# Mutations in a minibinder against ribonuclease P protein component 4

The target was ribonuclease P protein component 4 from Archaeoglobales.

Target sequence: MLKRDKKLEKKIARERIVLLMERAFKTDDSDLSRRYVELAMKISSKYRVRIPKEYRNTFCRKCYTPFKSENVKIRLLRGVKTIECLVCGYKKRIPYKLRDIS

Starting minibinder: QSELSEYLERLVDIVLDIVEEVGLKPAAEVVIEAKKEVPSVKSKDEFFSRLNEAIREHGIEIDFDELYDEIRNQ

Computed backbone of the complex, before any changes:
């Protein structure tokens, strides 16, 4: 496979991921929304293309549920934020530093 | 009073950053509205009470007094 063809493959994969994530948040069907996220993750893995940063923490990495107010718990404790999926119980801990915004 | 407004603005921006990262748009809208009130806030405790009440249904659990003290101690 030519190097140029792999670059085009990755571009197409990024476009598909964005479309799938948009659909996942648009649909009211919870099974379908999870399937869109799951497919986006499979494409990301197959073509080694990262999920765009605006979507990276918007869904559960274990069960692929897109986050909404009713299915997520967010805590901040001593510079660590905890994102808990209430559907499957998976918790992700991310260090978070205070910002100077003055 | 300007010191209070400065620390509250920092606090609210941290909360906004977190809810935007997770993609909780209704929660982000509530936090943005609360940010508009910061310059006129005279009671830290009243502001935290209102903010906590407004975001409680959005899955957010933050000890605002603790966060405020961390900001002050930077």
């Amino acid at each position: 496979m030519l190097k140029r063809d792999k670059k085009l493959e990755k571009k197409i994969a990024r476009e598909r991921i964005v479309l799938l994530m948009e659909r996942a948040f648009k649909t009211d069907d919870s099974d379908l929304s999870r399937r869109y996220v799951e497919l986006a993750m499979k494409i990301s893995s197959k073509y080694r293309v990262r999920i765009p940063k605006e979507y990276r923490n918007t869904f559960c990495r274990k069960c692929y549920t897109p986050f909404k107010s009713e299915n997520v718990k967010i805590r901040l404790l001593r510079g660590v934020k905890t994102i808990e999926c209430l559907v499957c119980g998976y918790k992700k801990r991310i260090p978070y530093k205070l910002r100077d915004i003055s | 009073q300007s010191e209070l407004s400065e620390y509250l603005e920092r606090l609210v921006d941290i909360v906004l950053d977190i809810v935007e990262e997770v993609g909780l748009k209704p929660a982000a809208e509530v936090v943005i509205e609360a940010k508009k009130e910061v310059p006129s806030v005279k009671s830290k405790d009243e502001f935290f009470s209102r903010l906590n009440e407004a975001i409680r249904e959005h899955g957010i659990e933050i000890d605002f007094d603790e966060l405020y003290d961390e900001i002050r101690n930077q």

All structures, and all gains, losses and ties in binding, were computed estimates rather than measurements.

## Trial 1: E70D and I71T

With E70D and I71T, the binder was predicted to hold the target less firmly than the starting design, which remained the template (the best design so far). Both mutations shortened side chains in helix 4. E70 had grazed target R78 and L98, whereas D70 grazed Y96 and L98. Position 71 stayed at the fringe of target L98. These marginal contacts did not explain the loss.

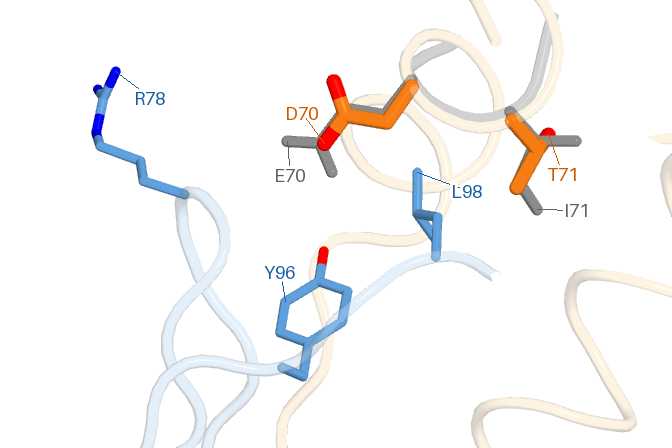
E70D and I71T with target R78, Y96 and L98, showing old side chains in gray, new ones in orange and target residues in blue. Only one of the repeated predictions is pictured each time, with dashes for its possible hydrogen bonds; the discussion ignores those that don't recur across predictions.

## Trial 2: L24A and E66D

Compared with the template, the binder carrying L24A and E66D showed a large loss of predicted affinity. L24, in a loop, had rested against target K68 and V72, which the small alanine no longer reached. Binder V22 also lost target F67. D66 in helix 4 gained a hydrogen bond to the backbone of target R78, but this apparently could not offset the lost nonpolar contact.

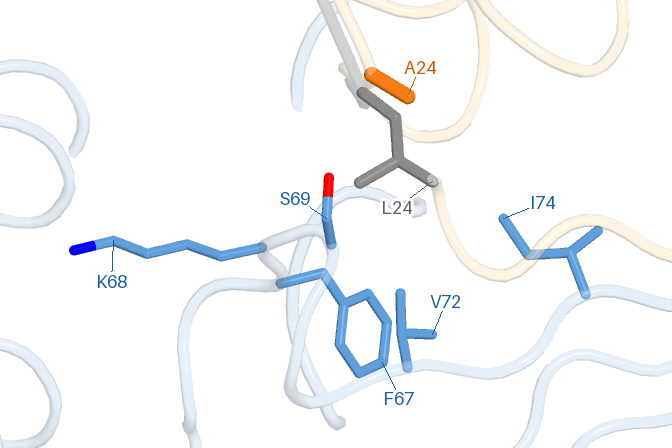
L24A with target F67, K68, S69, V72 and I74.

## Trial 3: E6M and E61L

Modelled binding after E6M and E61L was on par with the template, and neither was kept. Position 6 in helix 1 had no lasting target contact either way. In the loop, L61 gave up the glutamate's salt bridges to target K73 and R75 but lay against both side chains. Its backbone hydrogen bonding extended from target I74 to L76, suggesting that other contacts could stand in for the charge.

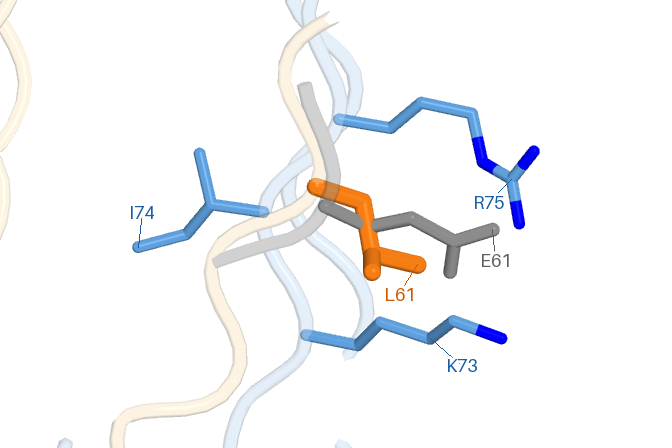
E61L with target K73, I74 and R75.

## Trial 4: R10E and E70D

R10E with E70D appeared to hurt predicted binding. R10 in helix 1 had lain against target D100 and I101, while E10 only brushed L98. D70 made closer contact with target L98. The charge reversal may have been unwelcome near the acidic target D100, although E70D had also featured in an earlier loss.

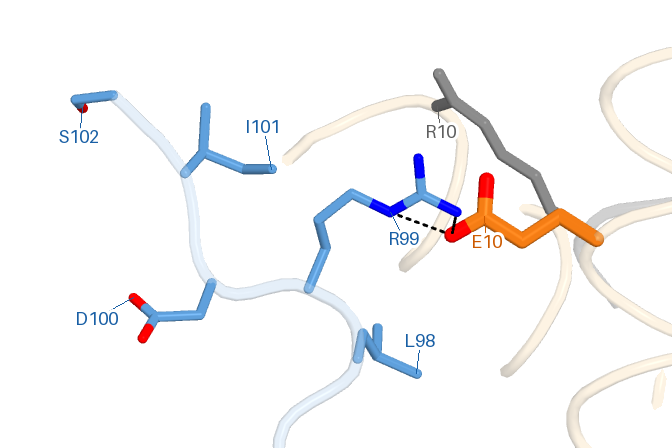
R10E with target L98, R99, D100, I101 and S102.

## Trial 5: L24F and E70D

The combination of L24F and E70D scored far worse than the template in predicted binding. F24 kept the leucine's contacts with target K68 and V72 and added F67 and I74, while D70 only skimmed L98. However, binder V22 lost target F67 and I83. The ring may have displaced its neighbour from their shared hydrophobic patch, though its effect was not separated from that of E70D.

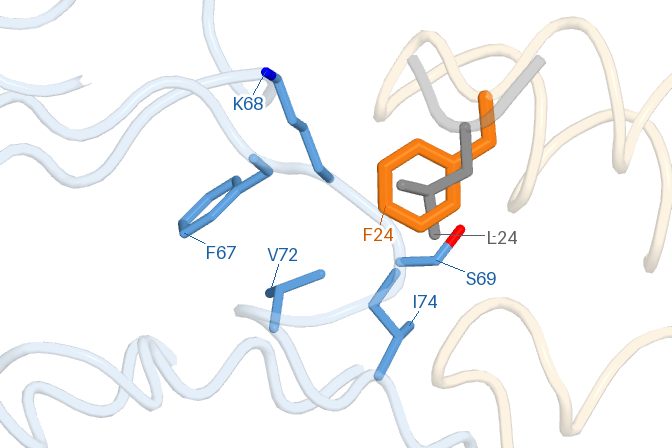
L24F with target F67, K68, S69, V72 and I74.

## Trial 6: L24D and I60L

The L24D and I60L variant was predicted to bind much less strongly. It could not be placed reliably on the target, so its contacts were unknown. L24D put a charge where leucine had covered target K68 and V72, and burying a carboxylate against nonpolar surface is generally costly. I60L reshaped a loop residue at the edge of target I74 and may also have contributed.

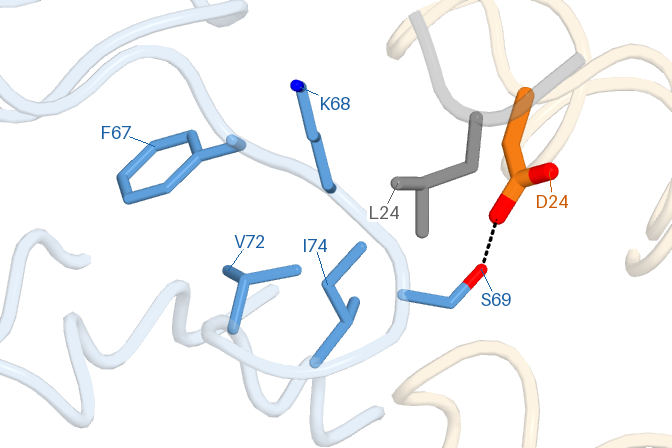
L24D with target F67, K68, S69, V72 and I74.

## Trial 7: D13E and G23P

With D13E and G23P, the modelled binder held the target far less firmly. E13 in helix 1 just reached target I101, where D13 had made no regular contact. G23 had grazed target T58, and P23 pressed against both T58 and F25. Meanwhile, binder V22 lost target I83, and binder H58 lost its hydrogen bond to S69. Proline restricts the backbone far more than glycine and may have distorted the loop between V22 and L24.

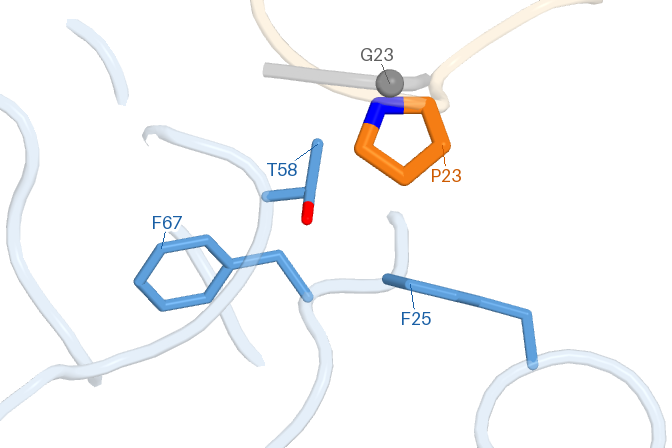
G23P with target F25, T58 and F67.

## Trial 8: I14V and I60R

Relative to the template, the binder carrying I14V and I60R suffered a large drop in computed affinity. No dependable bound structure emerged. I14V trimmed a helix 1 side chain that had contacted target Y96 and L98. I60R introduced a long, charged residue beside the hydrophobic target I74, plausibly the more disruptive change, but neither was tested alone.

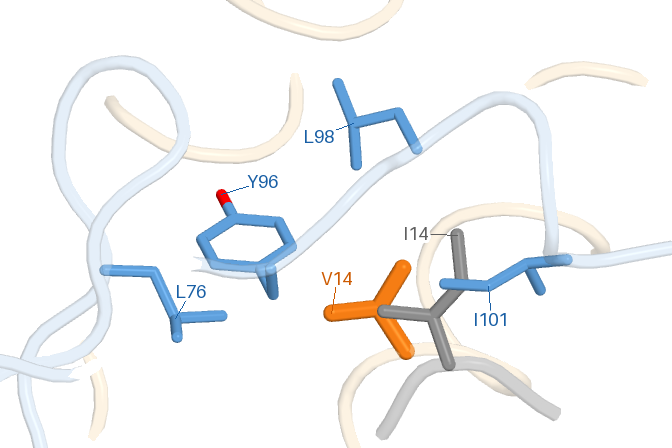
I14V with target L76, Y96, L98 and I101.

## Trial 9: E9M and H58L

Predicted binding after E9M and H58L was better, and this variant became the template. Position 9 in helix 1 stayed clear of the target. In the loop, L58 lost the histidine's hydrogen bond to target S69 and only brushed that residue. Binder I18 and L24 both gained contact with target I74, while binder L67 drew back from L76. The benefit may thus have been indirect, through closer seating on target I74.

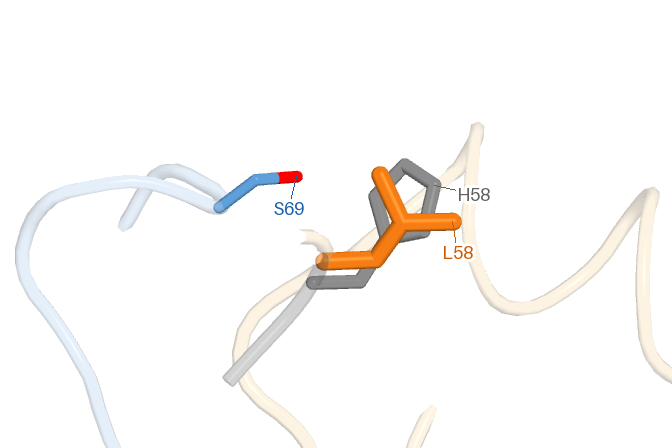
H58L with target S69.

## Trial 10: D13L and E70R

D13L with E70R seemed neutral for predicted binding, and neither was retained. Position 13 made no persistent target contact as either residue. In the new template, E70 hydrogen-bonded to target Y96 and the R78 backbone, whereas R70 simply lay against R78. Binder E66 picked up a hydrogen bond to that backbone, which may have compensated.

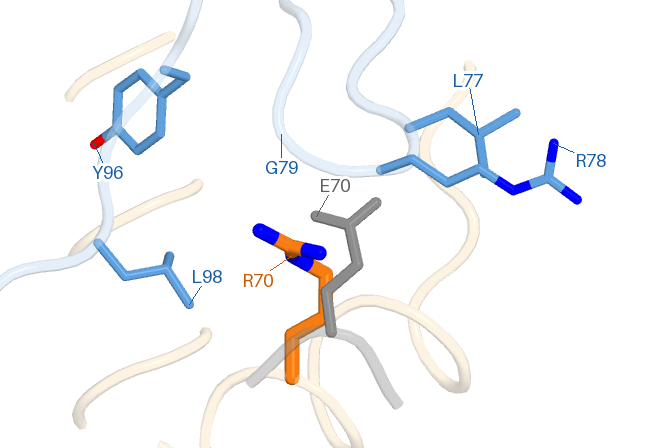
E70R with target L77, R78, G79, Y96 and L98.

## Trial 11: E6F and G59Y

The pairing of E6F and G59Y came out worse than the template in the predictions. Position 6 again stayed away from the target. Y59 preserved the glycine's backbone hydrogen bond to target I74 and added contacts with target E70, K73 and L86. The contacts did not account for the loss, although the loop may have needed a backbone shape that glycine adopts more easily.

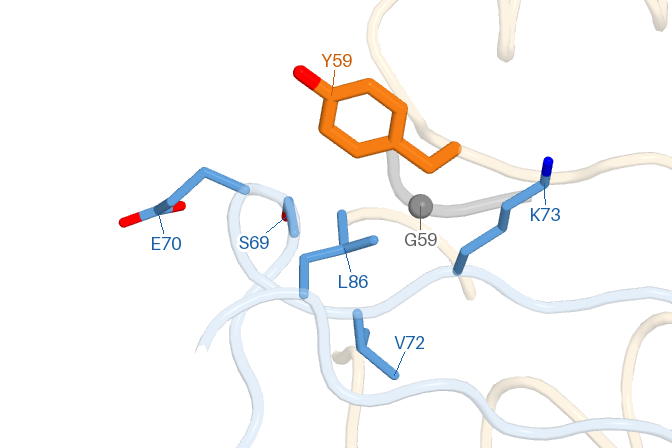
G59Y with target S69, E70, V72, K73 and L86.

## Trial 12: L24A and Q74N

The L24A and Q74N variant was expected to bind far less strongly, and its position on the target was uncertain. In the template, L24 contacted target K68, V72 and I74, whereas Q74, at the binder's C-terminus, merely grazed L98. L24A had now accompanied large losses with different partners, making removal of the leucine the likelier cause.

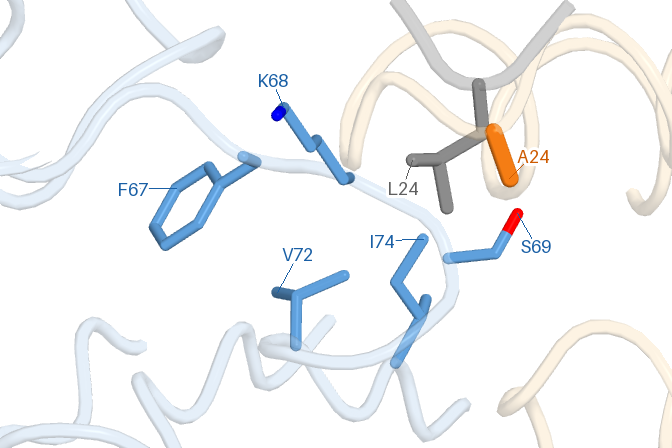
L24A, laid onto the template's pose, with target F67, K68, S69, V72 and I74.

## Trial 13: E57Q and E66F

With E57Q and E66F, the binder's predicted hold on the target weakened. Loop residue 57 lost its faint contact with target S69. In helix 4, F66 lay against target R78 and G79, whereas E66 had contacted L77. Binder I18 and L24 lost target I74, and V22 lost F67, suggesting that the binder had shifted away from the hydrophobic patch despite new contacts around target L76 and L77.

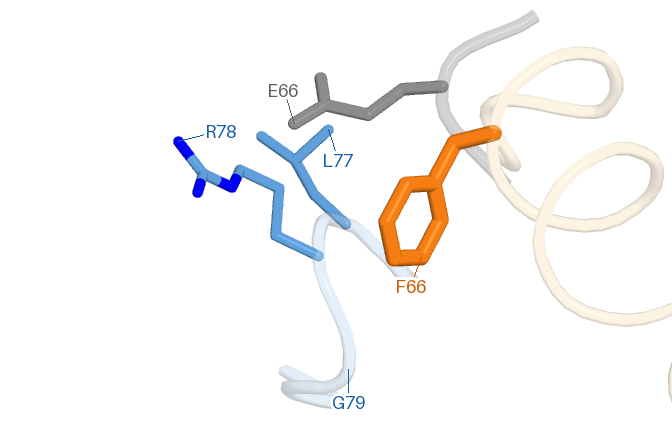
E66F with target L77, R78 and G79.

## Trial 14: D13E and I62M

Against the template, the binder carrying D13E and I62M showed a steep fall in predicted affinity. E13 again just reached target I101, and the loop residue M62 contacted target L76 as isoleucine had. The contacts offered little explanation. Methionine is more flexible and may have supported the loop less well, but D13E had also appeared in an earlier large loss.

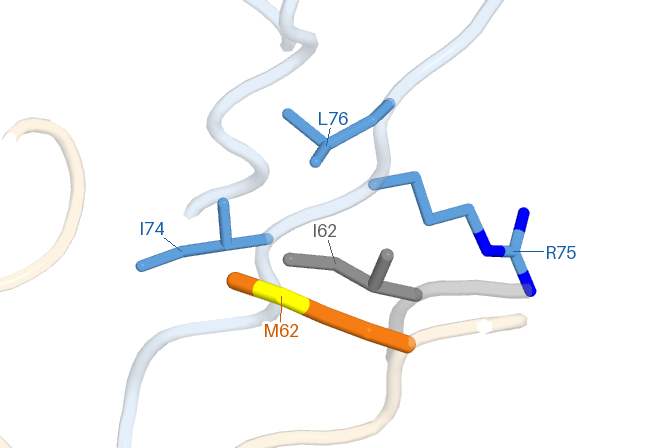
I62M with target I74, R75 and L76.

## Trial 15: I60T and L67F

Computed binding after I60T and L67F was much worse than that of the template. I60 had sat against target I74, which the smaller, polar threonine only skimmed. F67 in helix 4 turned the leucine's light contacts with target L76 and Y96 into close ones and added L98. Binder E61 lost its packing against target R75. Poorer cover of target I74 or crowding by the ring could have been responsible.

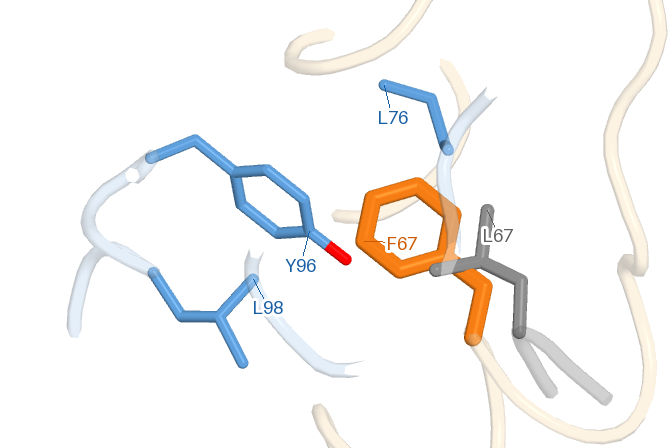
L67F with target L76, Y96 and L98.

## Trial 16: E6S and D13G

E6S with D13G appeared to leave predicted binding unchanged, and the template stood. Neither helix 1 position engaged the target consistently before or after mutation, which suggested that these acidic side chains contributed little to the interface.

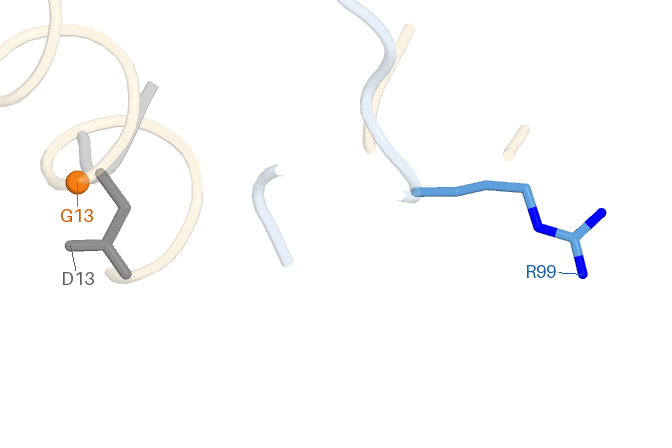
D13G with target R99.

## Trial 17: D13L and I14T

The combination of D13L and I14T improved on the template in predicted binding and replaced it. L13 lay against target R99, a contact D13 had lacked. T14 kept the isoleucine's contact with target L98 and added a hydrogen bond to the R99 backbone, made possible by its hydroxyl group. Binder D17 gained a salt bridge to target R99, and binder M9 reached I101. L13 had made no such contact in trial 10, so T14 may have positioned this target loop for its neighbours, although it was never tested alone.

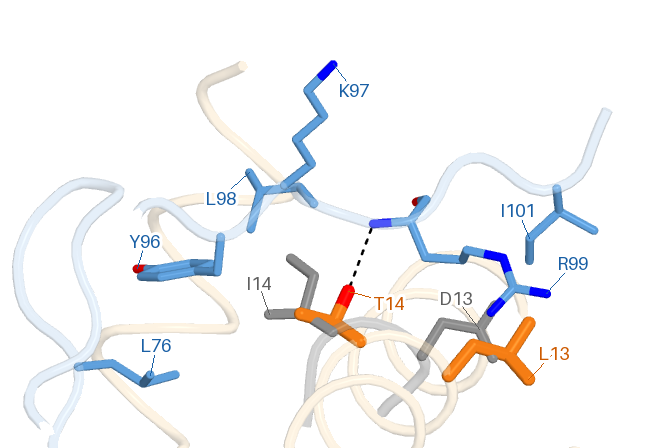
I14T and D13L with target L76, Y96, K97, L98, R99 and I101.

## Trial 18: E21S and I62M

The E21S and I62M variant was predicted to bind much less strongly and was discarded. E21 in helix 1 had formed a hydrogen bond to target N57 and a salt bridge to K81. The short, neutral serine kept only a hydrogen bond to K81. M62 still contacted target L76, but binder V22 and L24 lost F67, and I18 lost I74. The lost polar anchor was a plausible cause, though I62M had already accompanied a large loss.

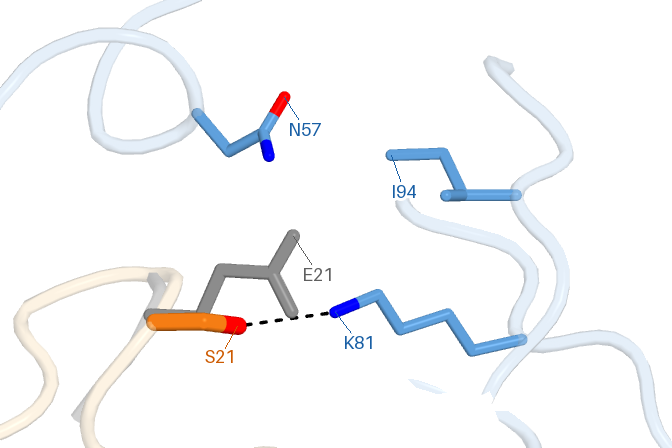
E21S with target N57, K81 and I94.

## Final design and the target's preferences

The best design came from trial 17 and carried E9M, D13L, I14T and H58L. Its predicted binding was far better than that of the starting design, and its interface was modelled with confidence.

Final sequence: QSELSEYLMRLVLTVLDIVEEVGLKPAAEVVIEAKKEVPSVKSKDEFFSRLNEAIRELGIEIDFDELYDEIRNQ

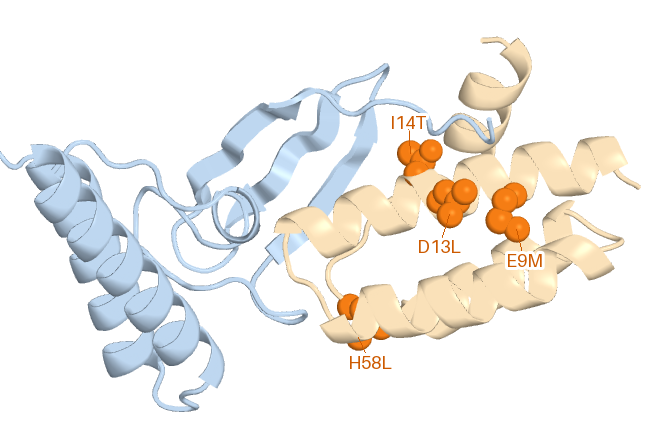
The final complex, with the target in pale blue, the binder in pale orange and side chains that differ from the start as orange spheres.

Mutations were always paired, so preferences at single positions remained inferences. The predictions favored medium-sized aliphatic side chains at binder I18, V22, L24, I60, I62 and L67, covering target F67, V72, I74, L76 and I83. Leucine at 24 had the strongest support, since smaller, aromatic and charged replacements all accompanied large losses. Binder G59 and E61 made backbone hydrogen bonds to target I74, and position 61 tolerated leucine.

Along helix 1, the predictions favored a long acidic residue at 21 for target N57 and K81. They also favored M9, R10, L13, T14 and D17, a mix of nonpolar cover, hydrogen bonding and charge pairing for the target's L98 to I101 loop. In helix 4, glutamate at 70 reached target Y96 and the nearby backbone, and arginine was tolerated.

The predictions disfavored variants with any replacement tried at binder positions 60 or 62, proline at 23, glutamate at 10 or 13, or aspartate at 70. Aromatic residues at 24, 59, 66 and 67 each touched more of the target, yet all belonged to variants with weaker predicted binding.